# An antibody Fv against an Oscillospiraceae HTH hxlR-type domain-containing protein

Target sequence: MKSQNPRELSPVEVCFRLVGGKYKGAILWYLAKKGPLRFSELVKSLPQVNPKMLTQQLRAMELDGVVSRTVYPEVPLRVEYAITPFGASLFPVIQAAHQWGLNYVRGLPEEQAPHTPKSRPCYQEDWQP

Starting Fv, numbered sequentially along each chain: VH: DVQLQESGPSLVKPSQTLSLTCSVTGDSISDYKVSWIRKFPGNRLEYMGYVSYSGRTSYNPSLKSRISITRDTSKNQYYLDLNSVTTEDTATYYCANSFYDYWGQGTLVTVSA VL: DIVLTQSPATLSVTPGNSVSLSCRASQSIRHVIHWYQQKSHESPRLLIKFATMLESGIPSRFSGSGSGTDFTLSINSVETEDFGMYFCQQAYHQPLTFGGGTKLEIK

The structures and binding effects described here, however plausible, are computed predictions and have not been measured.

## The heavy-chain loops

After the heavy-chain S52->H mutation, does predicted binding to the target go down?

Result: Yes, it falls steeply. Heavy-chain S52, in CDR2, only grazes target K34, G35 and P36, where a helix gives way to a loop. With histidine, no reliable bound arrangement emerges, perhaps because the ring needs more room than this turn allows.

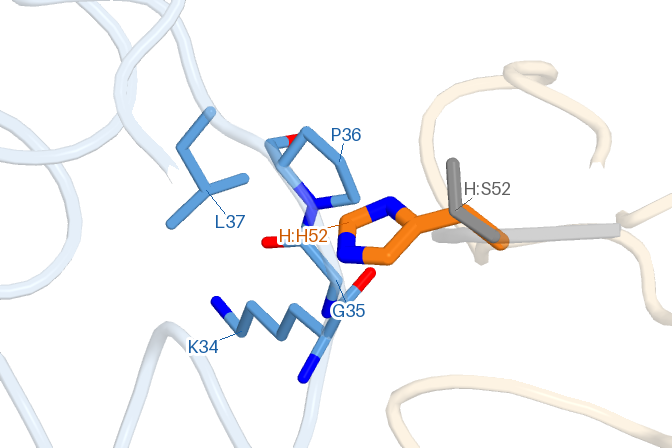
Heavy-chain S52->H is overlaid on the parent pose near target K34 to L37, with the old side chain gray, the new one orange and target residues blue. The close-ups each come from a single predicted structure, whose polar contacts are dashed; the text counts only contacts that most of the models share.

Is heavy-chain D31->N predicted to give a stronger binder, a weaker binder or no change?

Result: A weaker binder. This CDR1 aspartate forms a salt bridge with target K33 and rests against K34. Asparagine keeps the shape without the charge, which may matter in this parent sequence, but the candidate's pose is too uncertain to tell.

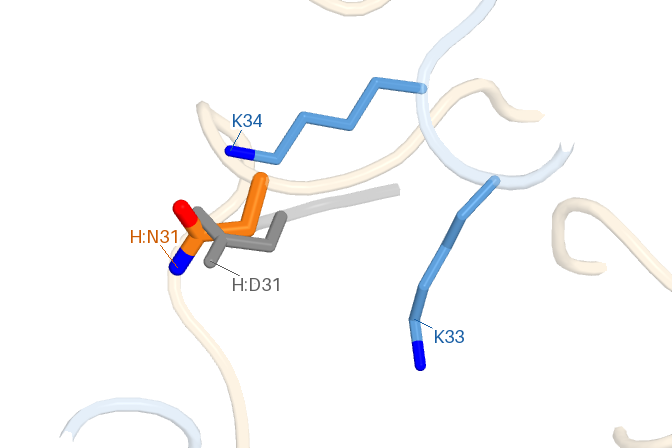
Heavy-chain D31->N is shown beside target K33 and K34.

Does the heavy-chain F99->L candidate retain less predicted affinity than the parent sequence?

Result: Yes, far less. The CDR3 phenylalanine lies against target W29, A32, K33 and F91, a largely nonpolar patch. The leucine candidate finds no dependable pose, suggesting that the patch needs a broad, flat ring as well as hydrophobicity.

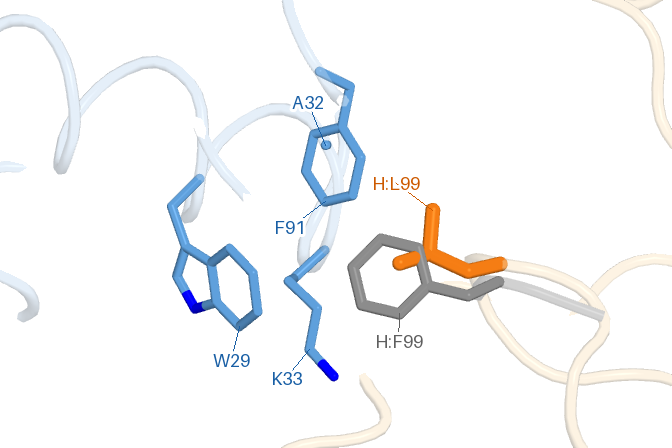
Heavy-chain F99->L is shown with target W29, A32, K33 and F91.

## Where both chains meet the target

Would you expect heavy-chain Y53->R with light-chain R30->L to help the Fv engage the target?

Result: No, the pair is predicted to hinder it severely. Heavy-chain Y53, in CDR2, leans on target K34 and shares a backbone hydrogen bond with it, while light-chain R30, in CDR1, touches target F86. The candidate cannot be placed with any certainty. Arginine beside a lysine could be repelled, though either mutation may be responsible.

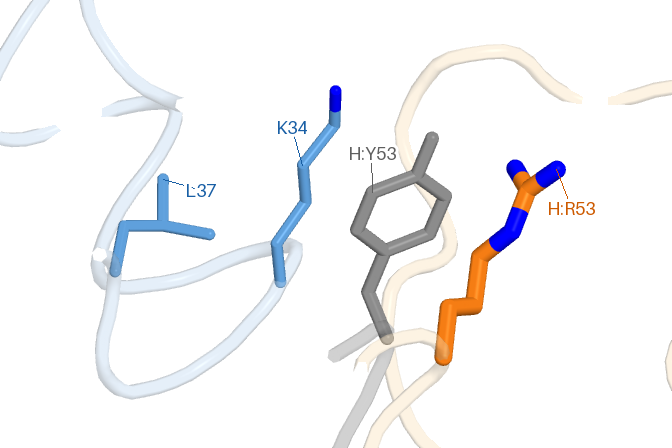
Heavy-chain Y53->R is overlaid on the parent pose near target K34 and L37.

With heavy-chain S54->Q and light-chain F50->W, does modelled binding drop?

Result: Yes, it drops. Both positions are in CDR2 loops: the serine hydrogen-bonds to the backbone of target P36, and the phenylalanine covers target F91 and P92. Both replacements are bulkier and might crowd these sites, but no trustworthy pose emerges and their effects cannot be separated.

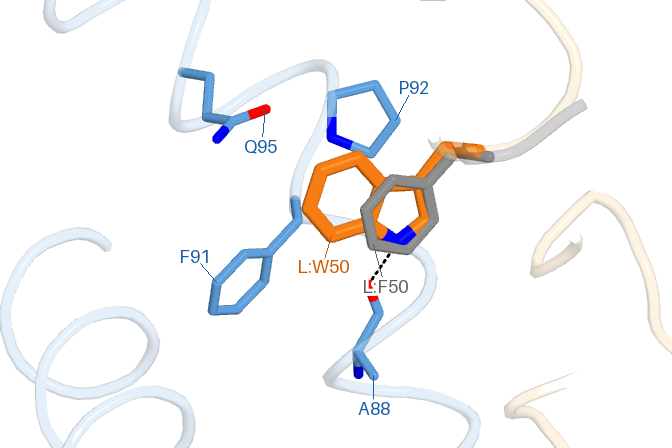
Light-chain F50->W is shown among target A88, F91, P92 and Q95.

Where do the predictions put heavy-chain R56->S with light-chain M53->F: stronger, weaker or unchanged?

Result: Stronger, and this candidate becomes the parent sequence. In heavy-chain CDR2, the arginine lies against target P36 and Y72, hydrogen-bonds to Y72 and forms a salt bridge with E80. Serine keeps only a hydrogen bond to E80, yet heavy-chain K33 and S52 now settle against target G35, and heavy-chain Y50 against P36. In light-chain CDR2, phenylalanine takes over methionine's contact with target P92. A shorter side chain may let the heavy chain sit closer, and aromatic rings often suit proline, but the credit belongs to the pair.

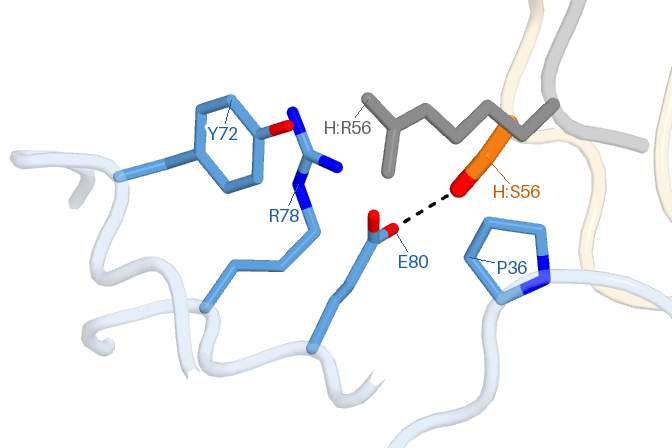
Heavy-chain R56->S is shown with target P36, Y72, R78 and E80.

Does light-chain R30->Y leave the Fv with less predicted affinity than the parent sequence?

Result: No, it holds more, and the mutation is carried forward. By now the arginine only brushes target F86, whereas tyrosine rests on S89 of the same helix. Light-chain V32 gains contact with target A88, and light-chain F50 and F53 with Q95. Light-chain H31 lets go of target S89, and heavy-chain F99 of target F91. The ring seems to seat the light chain better along this helix.

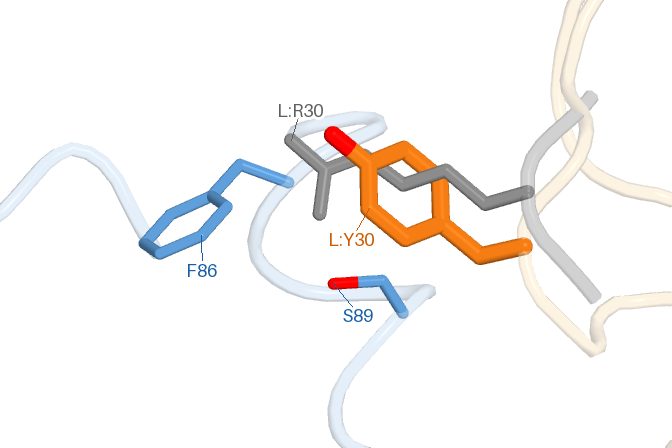
Light-chain R30->Y is shown beside target F86 and S89.

## Around the target's lysines and the following loop

Should heavy-chain S30->T with heavy-chain Y53->A help the Fv engage the target?

Result: No, it is expected to hinder engagement. Heavy-chain position 30, in CDR1, makes no lasting target contact either way, and alanine keeps both the backbone hydrogen bond and the packing with target K34. Farther off, heavy-chain F99 regains target F91, but light-chain F50 and F53 lose Q95, and F53 also loses A96. Removing the tyrosine ring may shift the whole Fv, although that mutation is not tested alone.

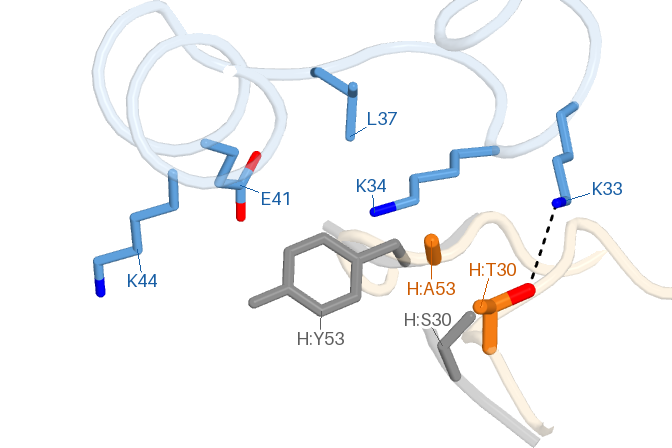
Heavy-chain Y53->A and S30->T are shown with target K33, K34, L37, E41 and K44.

After heavy-chain S30->G and S98->V, does computed binding go down?

Result: Yes, sharply. Heavy-chain position 30 again stays clear of the target. Heavy-chain S98, in CDR3, touches target K33 and hydrogen-bonds to its backbone, while valine, lacking a hydroxyl, does neither. Heavy-chain Y32 also loses target K33, heavy-chain S52 loses G35, and light-chain F50 loses Q95. The valine is the likelier cause, though glycine could also loosen CDR1.

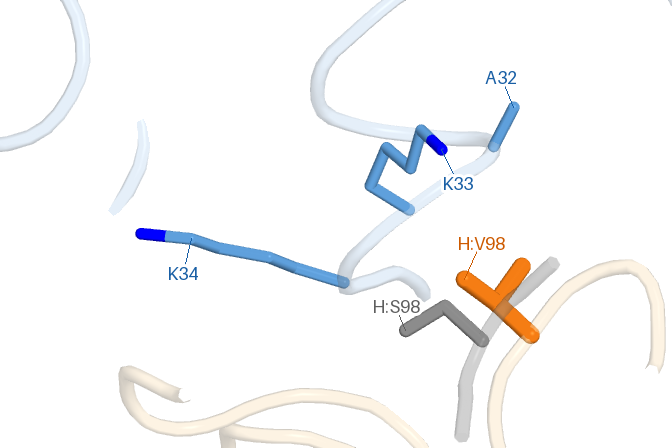
Heavy-chain S98->V is shown near target A32, K33 and K34.

Is heavy-chain K33->L with light-chain Y92->F a stronger, weaker or unchanged binder in the predictions?

Result: Stronger, and both mutations join the parent sequence. In heavy-chain CDR1, leucine preserves the backbone hydrogen bond to target K33, while its packing moves from target G35 to K34. In light-chain CDR3, phenylalanine sits on target P85 just as tyrosine does. Removing a positive charge beside the target's lysines is a plausible benefit, but the pair is judged together.

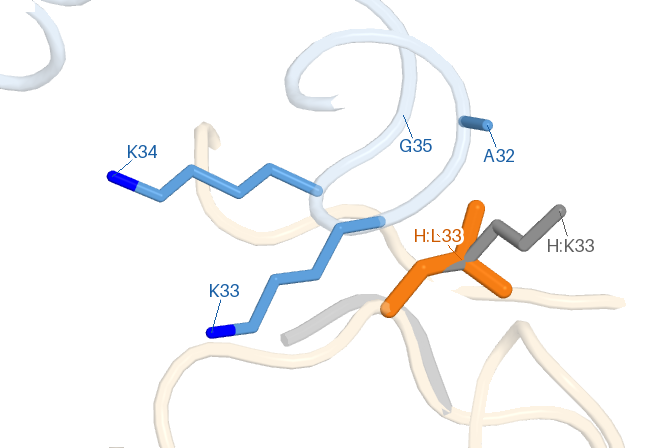
Heavy-chain K33->L is shown against target A32 to G35.

Does the candidate with heavy-chain S54->N and F99->V retain less modelled affinity than the parent sequence?

Result: Yes, much less. Asparagine keeps the hydrogen bond to the target P36 backbone and adds others to E41 and E80. Valine, however, trades phenylalanine's hold on target W29, A32 and K33 for F91 alone. Some contacts appear elsewhere, including heavy-chain Y53 on target L37, but heavy-chain D31 loses its salt bridge to target K33, and heavy-chain Y50 and S52 leave the target loop. As with F99->L, the missing ring is the leading suspect.

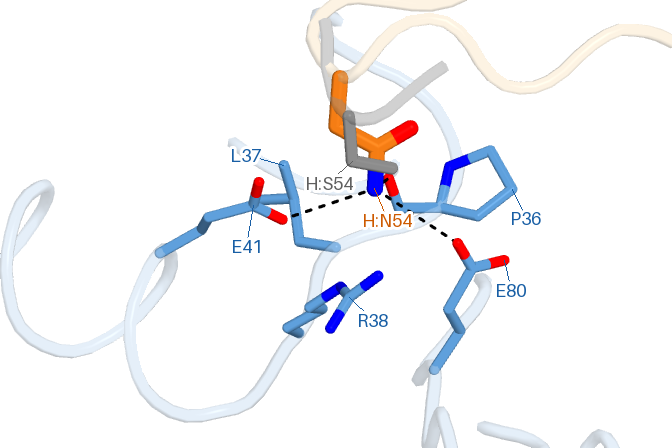
Heavy-chain S54->N is shown with target P36, L37, R38, E41 and E80.

Would you expect heavy-chain D31->Q to improve engagement?

Result: No, predicted engagement seems about the same, so aspartate stays. Its salt bridges to target K33 and K34 give way to a hydrogen bond with K34, and packing on K34 persists. The charge therefore looks dispensable here. Glutamine's longer reach, or the changed parent sequence, might explain why it fares better than asparagine.

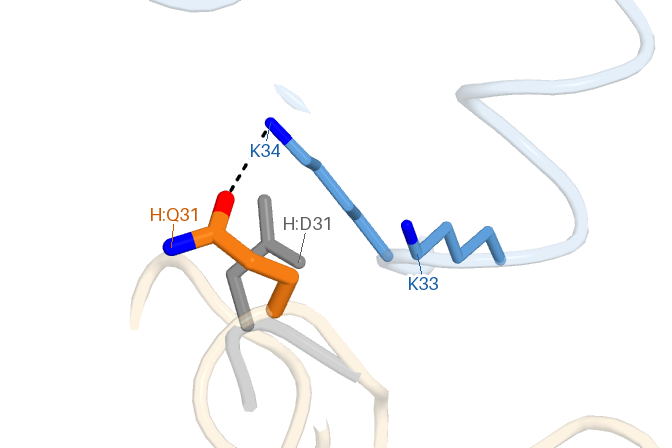
Heavy-chain D31->Q is shown beside target K33 and K34.

## Light-chain CDR1 and the CDR3 loops

After the light-chain H31->A mutation, does predicted binding fall?

Result: No, it goes up instead, and alanine enters the parent sequence. The CDR1 histidine presses on target P92, which alanine scarcely reaches. No new contact accounts for the gain.

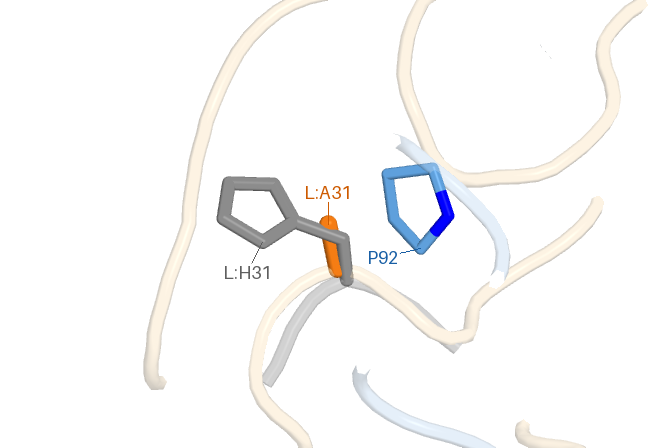
Light-chain H31->A is shown next to target P92.

Which prediction fits heavy-chain S98->D: stronger binder, weaker binder or no change?

Result: A far weaker binder. Aspartate still touches target K33 and adds a salt bridge to it, but serine's hydrogen bond to the backbone is gone. Heavy-chain F99 picks up target F91, while light-chain framework residue K49 loses Q95. A carboxylate cannot donate a hydrogen bond as a hydroxyl can, and the charge pairing apparently fails to compensate.

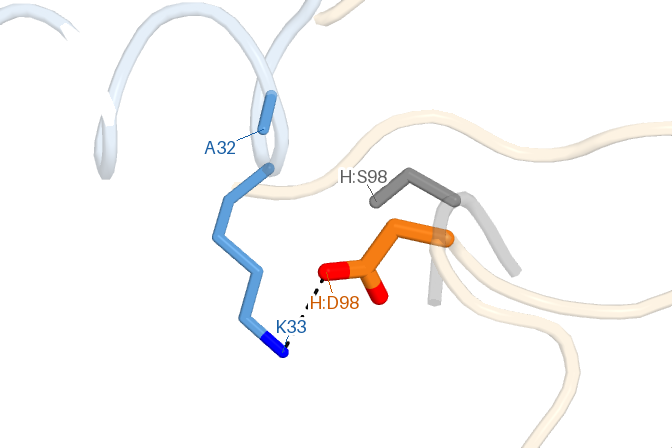
Heavy-chain S98->D is shown with target A32 and K33.

Does heavy-chain S98->R retain less computed affinity than the parent sequence?

Result: Yes, far less. Serine's close fit against target K33 gives way to a candidate with no credible pose. Arginine brings bulk and a positive charge beside that lysine. Taken with valine and aspartate, this suggests that the site needs a small hydrogen-bond donor.

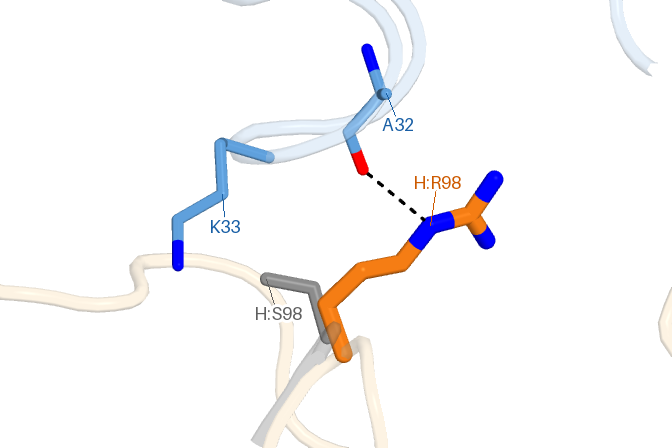
Heavy-chain S98->R is shown with target A32 and K33.

Should heavy-chain Y100->F with light-chain F92->Y help the Fv engage the target?

Result: No, modelled engagement is essentially unaffected, and neither mutation is kept. Heavy-chain position 100, in CDR3, has no persistent target contact with either ring. Light-chain position 92 stays on target P85, and light-chain A31 moves against P92. Neither hydroxyl seems important, hinting that heavy-chain K33->L drives the earlier paired gain.

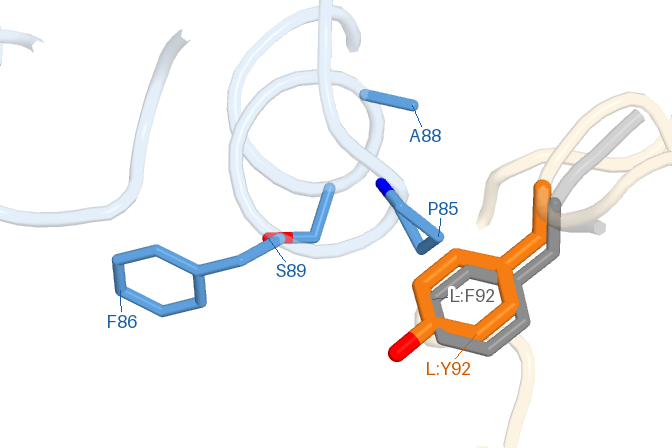
Light-chain F92->Y is shown with target P85, F86, A88 and S89.

## What the target wants from a binder

The best design carries heavy-chain K33->L and R56->S with light-chain R30->Y, H31->A, M53->F and Y92->F. It is predicted to bind far better than the starting Fv, with a well-defined modelled interface.

Final sequence: VH: DVQLQESGPSLVKPSQTLSLTCSVTGDSISDYLVSWIRKFPGNRLEYMGYVSYSGSTSYNPSLKSRISITRDTSKNQYYLDLNSVTTEDTATYYCANSFYDYWGQGTLVTVSA VL: DIVLTQSPATLSVTPGNSVSLSCRASQSIYAVIHWYQQKSHESPRLLIKFATFLESGIPSRFSGSGSGTDFTLSINSVETEDFGMYFCQQAFHQPLTFGGGTKLEIK

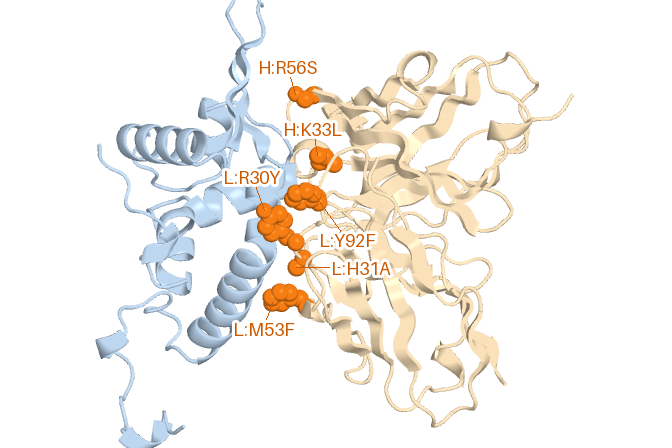
The whole final complex shows the target in pale blue, the Fv in pale orange and the side chains that differ from the start as orange spheres.

Around target W29 to P36, the predictions favor a close heavy-chain fit secured by hydrogen bonds to the target backbone. The clearest preferences are for F99 against target W29, A32 and K33, S98 bonded to the K33 backbone, and a small S52 beside G35. Paired mutations give more tentative support to heavy-chain L33 and Y53 against target K34, S54 at P36 and S56 at E80. Heavy-chain position 31 appears to accept aspartate or glutamine.

Along the target helix from P85 to A96, the predictions favor light-chain aromatic rings: Y30 on target S89, F50 across F91, P92 and Q95, F53 on P92, Q95 and A96, and phenylalanine or tyrosine at position 92 on P85. Alanine is preferred to histidine at light-chain position 31.

The predictions argue against bulk at heavy-chain position 52, branched or charged replacements at 98, aliphatic substitutes at 99 and, less certainly, positive charge near the target's lysines. They also disfavor adding a salt bridge at the cost of a hydrogen bond to the target backbone.